Substitutions in a minibinder against a putative 3-methyladenine DNA glycosylase

The target is a putative bacterial 3-methyladenine DNA glycosylase: MKLTYDFYNRHVVEVAKDLLGKKLVWGEFEGIITETEAYRGLDDAASHAALGMTSRSQIMFGPPGHVYVYLIYGMYHCLNIVTEESGQPSAVLIRGLKLSDVYLNGPGKICRHLNIDRTHNNLCLVNHDSMYLMEGITNPTYQETARVGIKKAVDKLWRFIITPEEMYHL

The starting binder has 70 residues: PRALTDNAKEGIEQMREDGVSQEAINLYIEAHQNDDMEVLLEFLDKIEKENPEDGGIQEYVKTMKEMYFQ

Backbone model:
């Protein structure tokens, strides 16, 4: 039922696509992932790890299936999921989450609504009792676009978003 | 006025790295030291205007306005 290590231990782009439609569980919260972006450190100039390992990007080099939470301009947090084998810095940013009663269409909104902050950094989605991913909607229709708000590697279509038509049925 | 938190100090450093003007950073500092939401909105409007081609800043401004000013 929970997604296993092998789900996350794949190329970041494949994981980003396959995360669409998956159910994120965090305590009492459940939601369907609707939008993702892929970042791959050593061959993606837009990644936090593009210039190598830092204290901030260190988690991206770690085991897949761990969350990576960072803070933007001191104001809101972003939730990411580490992918690929240890030593290969990559992560998927979760940009959209549909709960039964609300659509969270922005990374800061997700973390604020779910009360996710840096105390959850490095949490393992494979082994954690309260935070994990599981199957949801099988193979939802989605669009591929350039990532939002980046200055480098803009030719990579590494943003994936469930289509409005598919969203209607959620 | 209260002291800046570690989070705010980190945010200022990030903004400097991204080329945010010192005048905008001064508004950010003022907003946080005085817990002043009107000054925070002024900060957001300023970085939006000064950085029209910076998609990251534009997304940040949009997100902040939706989260705190709706």
């Amino acid at each position: 039922m929970k997604l296993t290590y092998d789900f996350y231990n794949r190329h970041v782009v494949e994981v980003a696509k396959d995360l669409l439609g998956k159910k994120l569980v965090w305590g009492e919260f459940e939601g369907i992932i609707t939008e993702t972006e892929a970042y791959r450190g050593l061959d993606d100039a837009a990644s936090h790890a593009a210039l190598g390992m830092t204290s901030r990007s260190q988690i991206m080099f770690g085991p897949p299936g761990h969350v990576y939470v960072y803070l933007i301009y001191g104001m809101y947090h972003c939730l990411n999921i580490v992918t690929e084998e240890s030593g290969q810095p990559s992560a998927v940013l979760i940009r959209g989450l549909k709960l039964s009663d609300v659509y969270l269409n922005g990374p800061g909104k997700i973390c604020r609504h779910l009360n996710i902050d840096r105390t959850h950094n490095n949490l393992c989605l494979v082994n954690h009792d309260s935070m994990y991913l599981m199957e949801g909607i099988t193979n939802p229709t989605y669009q591929e676009t350039a990532r939002v708000g980046i200055k480098k590697a803009v030719d990579k279509l590494w943003r994936f978003i469930i289509t409005p038509e598919e969203m209607y049925h959620l | 006025p209260r002291a800046l938190t570690d989070n705010a100090k980190e945010g200022i450093e990030q903004m400097r790295e991204d080329g945010v003007s010192q005048e905008a950073i001064n508004l950010y500092i003022e907003a946080h030291q005085n817990d002043d939401m009107e000054v925070l909105l002024e900060f957001l409007d300023k970085i939006e205007k000064e950085n029209p081609e910076d998609g990251g800043i534009q997304e940040y401004v949009k997100t902040m306005k939706e989260m705190y000013f709706q």

All structures and changes in binding described here are computed predictions, not measurements.

Asparagine in place of Gln14, together with serine in place of Tyr28, leaves a much weaker predicted binder. Gln14 hydrogen-bonds to the target backbone at Leu71 and Tyr73, and Tyr28 does so at Tyr73. The shorter replacements lose these bonds, presumably for lack of reach, although Asn14 still rests against the target's Tyr73. The starting design remains the current lead.

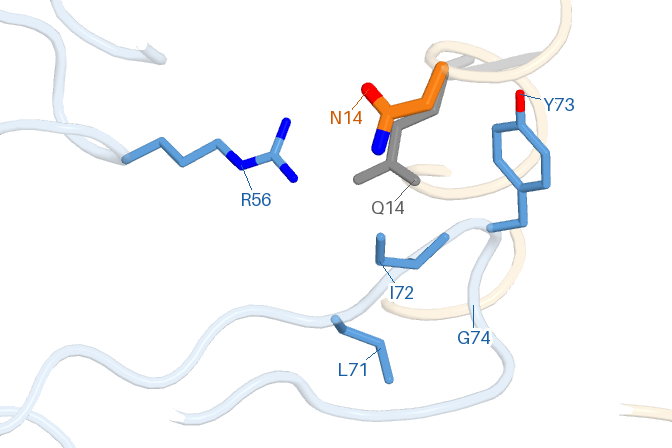
Asparagine (orange) in place of Gln14 (gray), with target residues in blue, including Leu71, Ile72 and Tyr73. These views use one predicted model apiece and draw its polar contacts as dashes; the discussion ignores those that don't recur across predictions.

With glycine in place of Tyr68, the binder's hold is expected to loosen. Tyr68 only grazes the target's Met75 and Arg112, yet without it the binder's Met64 and Met67 lose contact with target Tyr76, and Met67 with target Gly108. The ring may support this end of helix 4, and it stays.

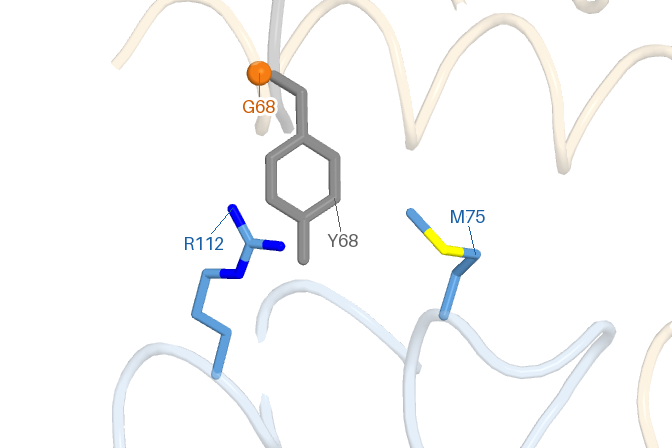
Glycine in place of Tyr68, beside target Met75 and Arg112.

Once phenylalanine is introduced in place of both Leu40 and Tyr68, the modelled interaction is about as strong as before. Phe40 settles against the target's Met75 and Phe68 against its Arg112, where the old residues made only glancing contact. The closer packing brings no evident gain, and neither substitution is kept.

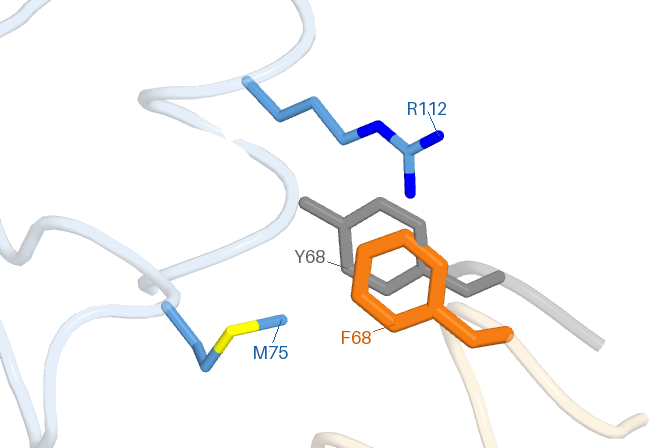
Phenylalanine in place of Tyr68, beside target Met75 and Arg112.

The predicted grip of the variant with glycine in place of Tyr28 neither tightens nor loosens. The hydrogen bond to the backbone of target Tyr73 disappears and seems dispensable. This points to Gln14 as the likelier source of the earlier large loss, though that variant had serine at position 28. The current lead is unchanged.

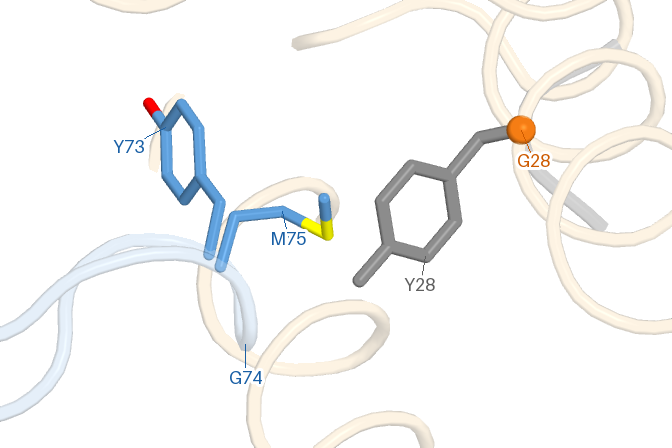
Glycine in place of Tyr28, near target Tyr73, Gly74 and Met75.

Lysine in place of Glu59 leaves an equally good binder in the prediction. Glutamate forms a salt bridge with the target's Arg95 and touches its Val148, whereas lysine pairs with its Glu37 and hydrogen-bonds to its Tyr39. The binder's Lys62 takes over the Val148 contact, and Met67 loses a backbone hydrogen bond to target Arg112. Gains and losses plausibly cancel, and lysine is not adopted.

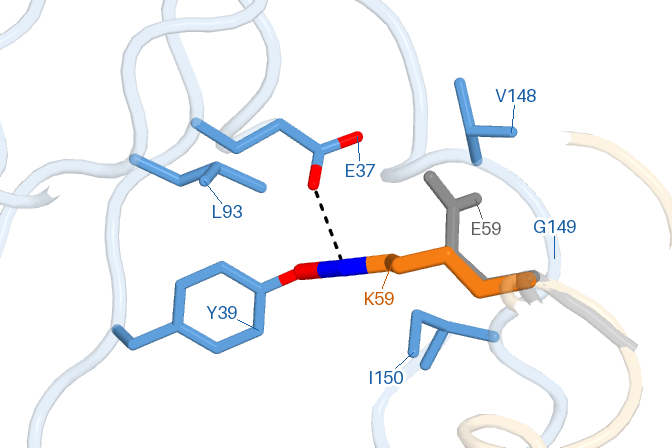
Lysine in place of Glu59, with the old binder overlaid on the new pose, near target Glu37, Tyr39 and Val148.

With isoleucine in place of Met67, the binder is predicted to hold about as firmly. Methionine lies against the target's Tyr76, Gly108 and Arg112, while the shorter, branched isoleucine keeps only the packing with Arg112. Closer contact between the binder's Tyr68 and target Met75 may compensate. Methionine stays.

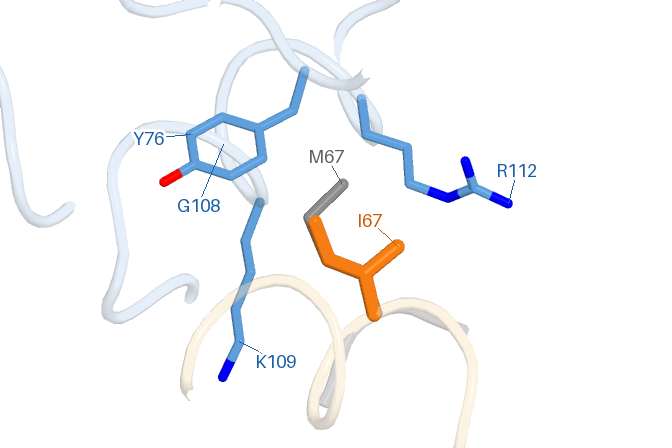
Isoleucine in place of Met67, near target Tyr76, Gly108 and Arg112.

Once leucine in place of Met15 and tyrosine in place of Glu59 are introduced, the computed interaction strengthens. Leucine meets the target's Tyr73 as methionine did. Tyr59 trades the salt bridge with target Arg95 for a hydrogen bond and still contacts target Val148, a nonpolar neighbor that may suit a ring better than a carboxylate. Neither substitution can be credited alone, and both enter the current lead.

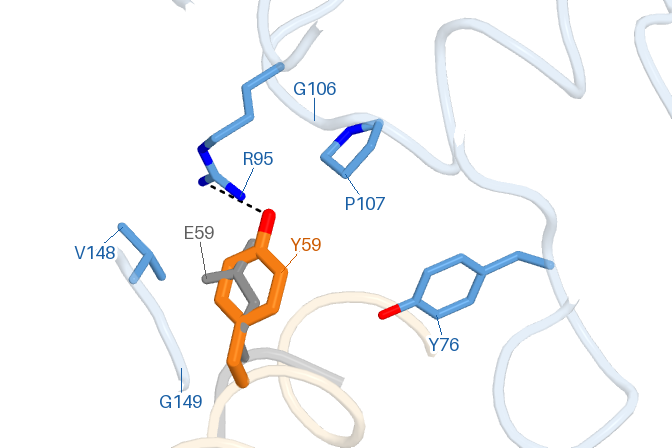
Tyrosine in place of Glu59, near target Arg95, Pro107 and Val148.

The modelled grip of the variant with arginine in place of both His32 and Glu66 loosens greatly. Arg32 preserves the contact with the target's Met75 and adds a hydrogen bond to its Gly74 backbone. Arg66, however, gives up the salt bridge to target Lys109 and brings like charges together, a plausible cause that this pair cannot isolate. Both are discarded.

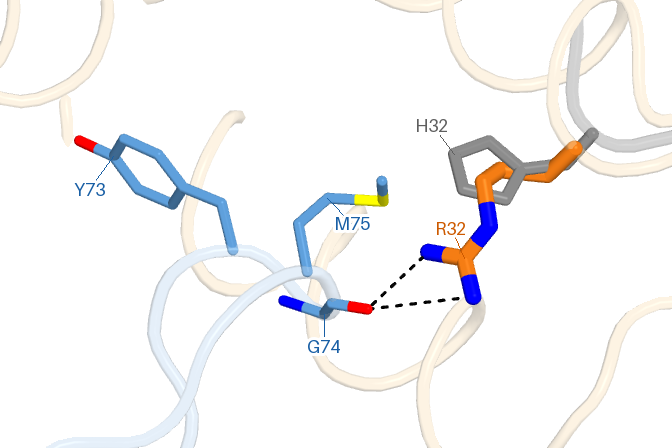
Arginine in place of His32, near target Tyr73, Gly74 and Met75.

Asparagine in place of both Asp18 and Gly56 leaves a weaker predicted binder, which is set aside. Asn18 still touches the target's Tyr73 but no longer hydrogen-bonds to it, while Asn56 retains the backbone bond to target Gly149. The loss may reflect an amide being a poorer acceptor than a carboxylate, though a side chain at position 56 could also carry a cost.

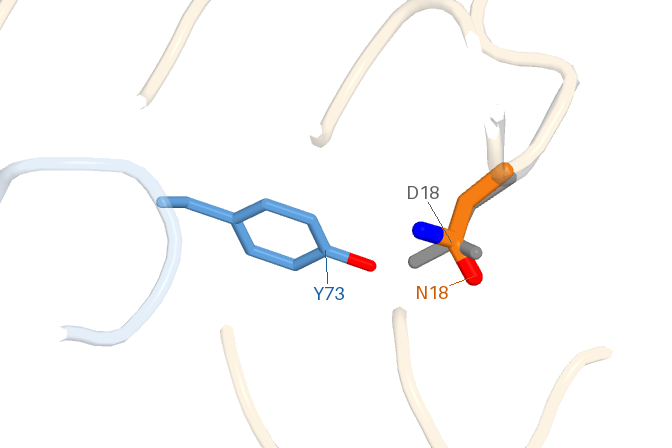
Asparagine in place of Asp18, beside target Tyr73.

With aspartate in place of Glu10, the binder's hold is expected to stay much the same. Either acid forms the salt bridge with the target's Arg118, whose flexible side chain can probably absorb the difference in length. The current lead keeps glutamate.

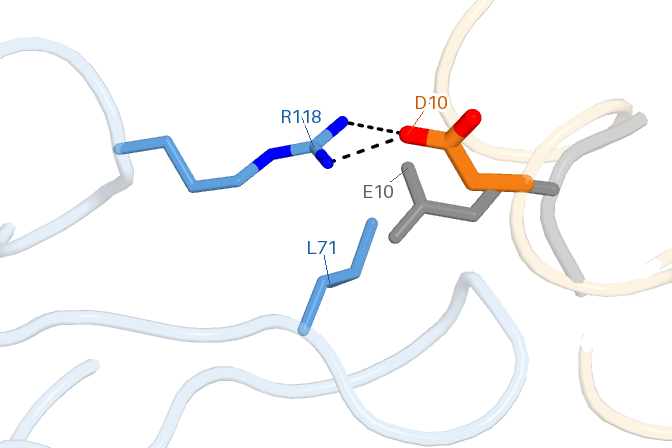
Aspartate in place of Glu10, near target Leu71 and Arg118.

Once glutamine in place of Asn7 and glutamate in place of Met67 are introduced, the predicted interaction weakens sharply. Gln7 stays against the target's Leu71 but loses the hydrogen bond to its Arg118. Glu67 touches target Lys109 and forms a salt bridge with target Arg112, but abandons Tyr76 and Gly108. The binder's Glu66 also loses its bridge to Lys109, and His32 parts from target Met75. A new charge pair apparently cannot repay so much disruption, and the variant is dropped.

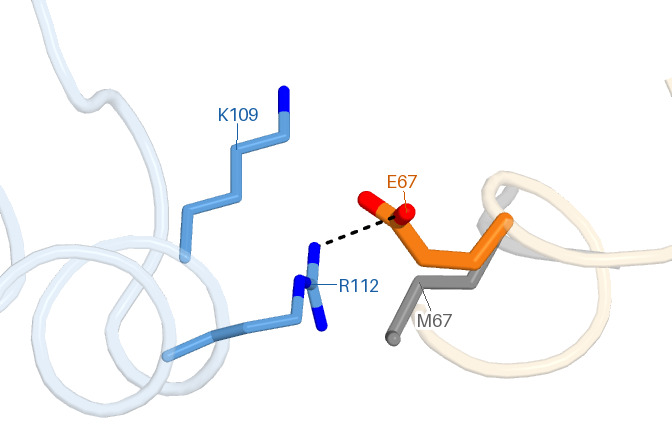
Glutamate in place of Met67, with the old binder overlaid on the new pose, beside target Lys109 and Arg112.

The computed grip of the variant with aspartate in place of Asn7 and leucine in place of Met67 loosens. Asp7 turns the hydrogen bond with target Arg118 into a salt bridge. Leu67 keeps the target's Tyr76 and the backbone bond to its Arg112, but packs against Lys109 instead of Gly108 and Arg112, while the binder's Tyr59 gains contact with target Gly149. These contacts do not clearly explain the decline, and neither substitution is kept.

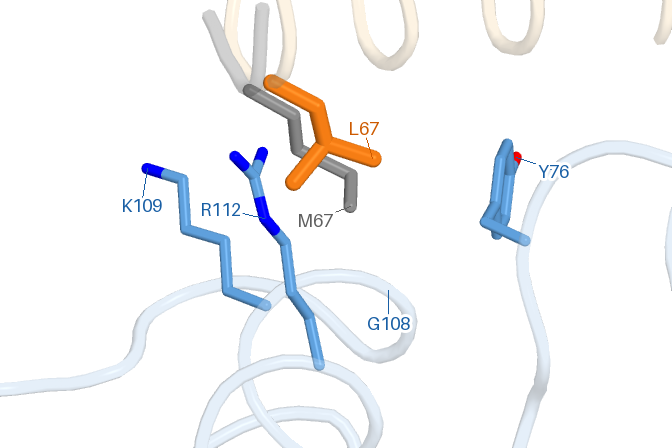
Leucine in place of Met67, near target Tyr76, Gly108, Lys109 and Arg112.

Alanine in place of Asp54, with tryptophan in place of Tyr60, leaves a binder predicted to be about equally good. Alanine forfeits the salt bridge to target Lys151, and tryptophan covers the same target residues as tyrosine: Ile72, Tyr73, Met75 and Tyr76. New contacts, including a backbone hydrogen bond from the binder's Glu53 to Lys151, may offset the loss. The current lead stands.

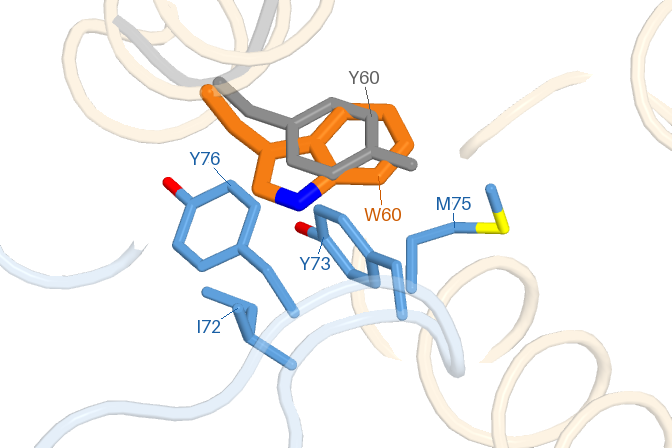
Tryptophan in place of Tyr60, among target Ile72, Tyr73, Met75 and Tyr76.

With isoleucine in place of Tyr68, the binder's hold is expected to loosen greatly. The light contacts with target Met75 and Arg112 vanish and the binder's His32 leaves Met75, which seems too little to explain the drop. Since glycine also did harm, while phenylalanine was tolerated in a paired substitution, an aromatic ring may help shape this part of the binder. Tyrosine stays.

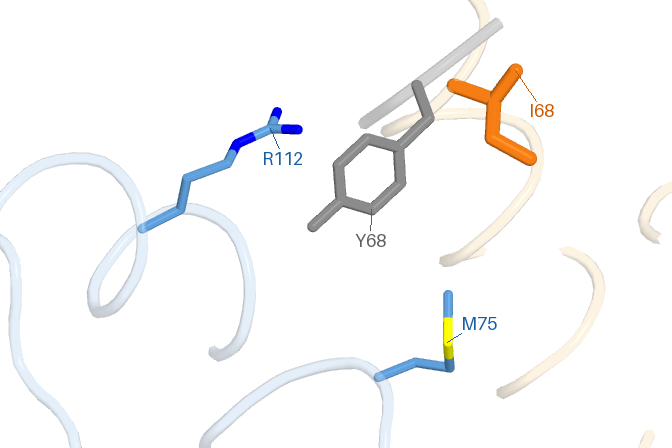
Isoleucine in place of Tyr68, near target Met75 and Arg112.

Once phenylalanine is introduced in place of Tyr60, the modelled interaction strengthens. The ring still lies among the target's Ile72, Tyr73, Met75 and Tyr76, and the binder's Tyr28 replaces His32 against Met75. Only a hydroxyl is removed, suggesting that this largely nonpolar patch prefers a ring with no polar group to bury. Phe60 joins the current lead.

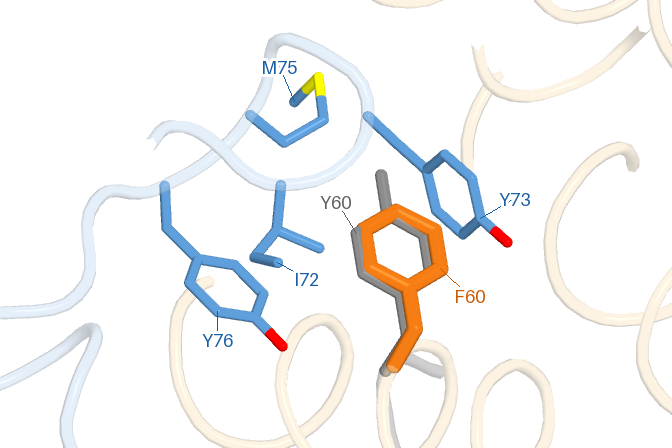
Phenylalanine in place of Tyr60, among target Ile72, Tyr73, Met75 and Tyr76.

The predicted grip of the variant with aspartate in place of Asn26 neither tightens nor loosens. Neither residue at this helix 2 position makes lasting contact with the target, so the added charge probably has little to act on. It is not carried forward.

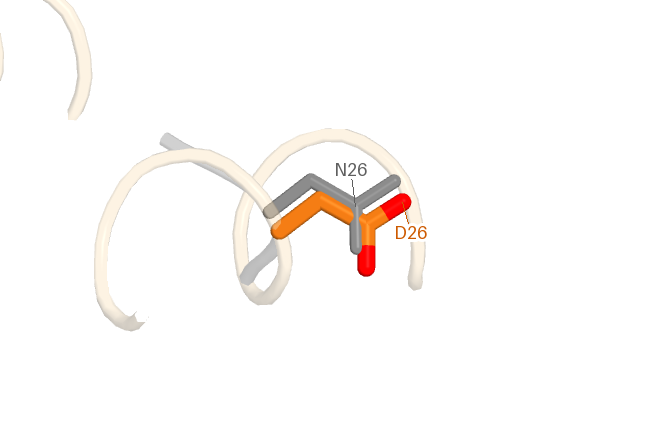
Aspartate in place of Asn26, with no target residue near enough to draw.

Leucine in place of Thr63 leaves a stronger predicted binder and is kept. Threonine touches only the target's Tyr76, whereas leucine also reaches its Pro107 and Lys109. The binder's Tyr59 gains contact with Pro107 too, while Asp54 loses its packing against target Lys151 but keeps the salt bridge. The larger nonpolar side chain probably fills space that threonine left open.

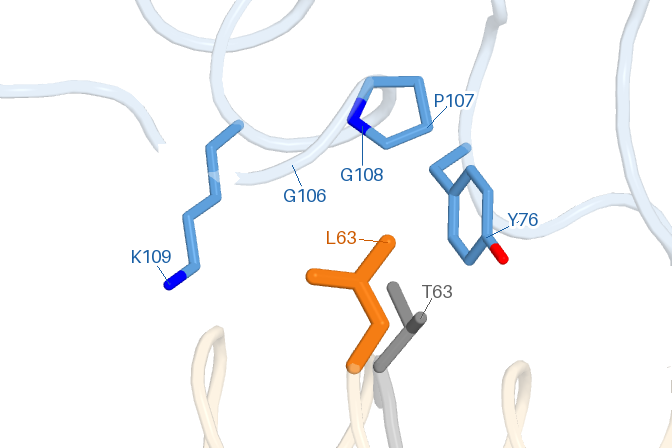
Leucine in place of Thr63, near target Tyr76, Pro107 and Lys109.

The best design overall carries Leu15, Tyr59, Phe60 and Leu63, and is predicted to bind far better than the start, with a confidently modelled interface: PRALTDNAKEGIEQLREDGVSQEAINLYIEAHQNDDMEVLLEFLDKIEKENPEDGGIQYFVKLMKEMYFQ

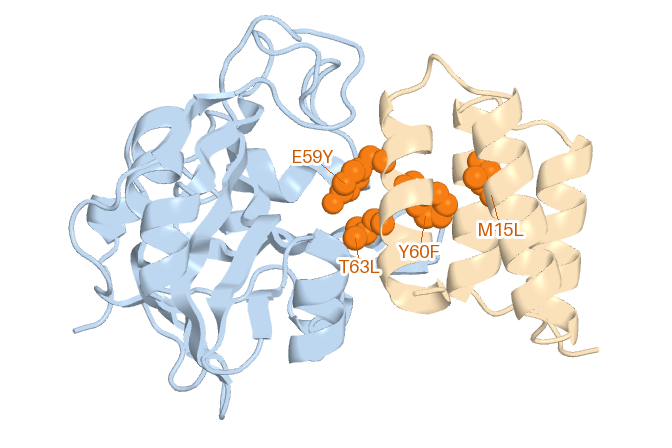
The final complex, with the target pale blue, the binder pale orange and the side chains that differ from the start as orange spheres.

The predictions favor a nonpolar face on the binder's helix 4: phenylalanine at 60 against the target's Ile72, Tyr73, Met75 and Tyr76, leucine at 63 reaching its Pro107, and methionines at 64 and 67 alongside, with isoleucine tolerated at 67. They also favor the binder's Leu15 and Tyr59 as a pair, and an aromatic residue at 68.

Around this core, they favor keeping the binder's Gln14 for the target backbone, Asp18 for target Tyr73, Asn7 for target Arg118 and Glu66 for target Lys109, although each inference rests on paired substitutions. Either acid serves at binder position 10. The changes to avoid are removing the ring at 68 and, less certainly, shortening residue 14 or placing a positive charge at 66 or a negative one at 67.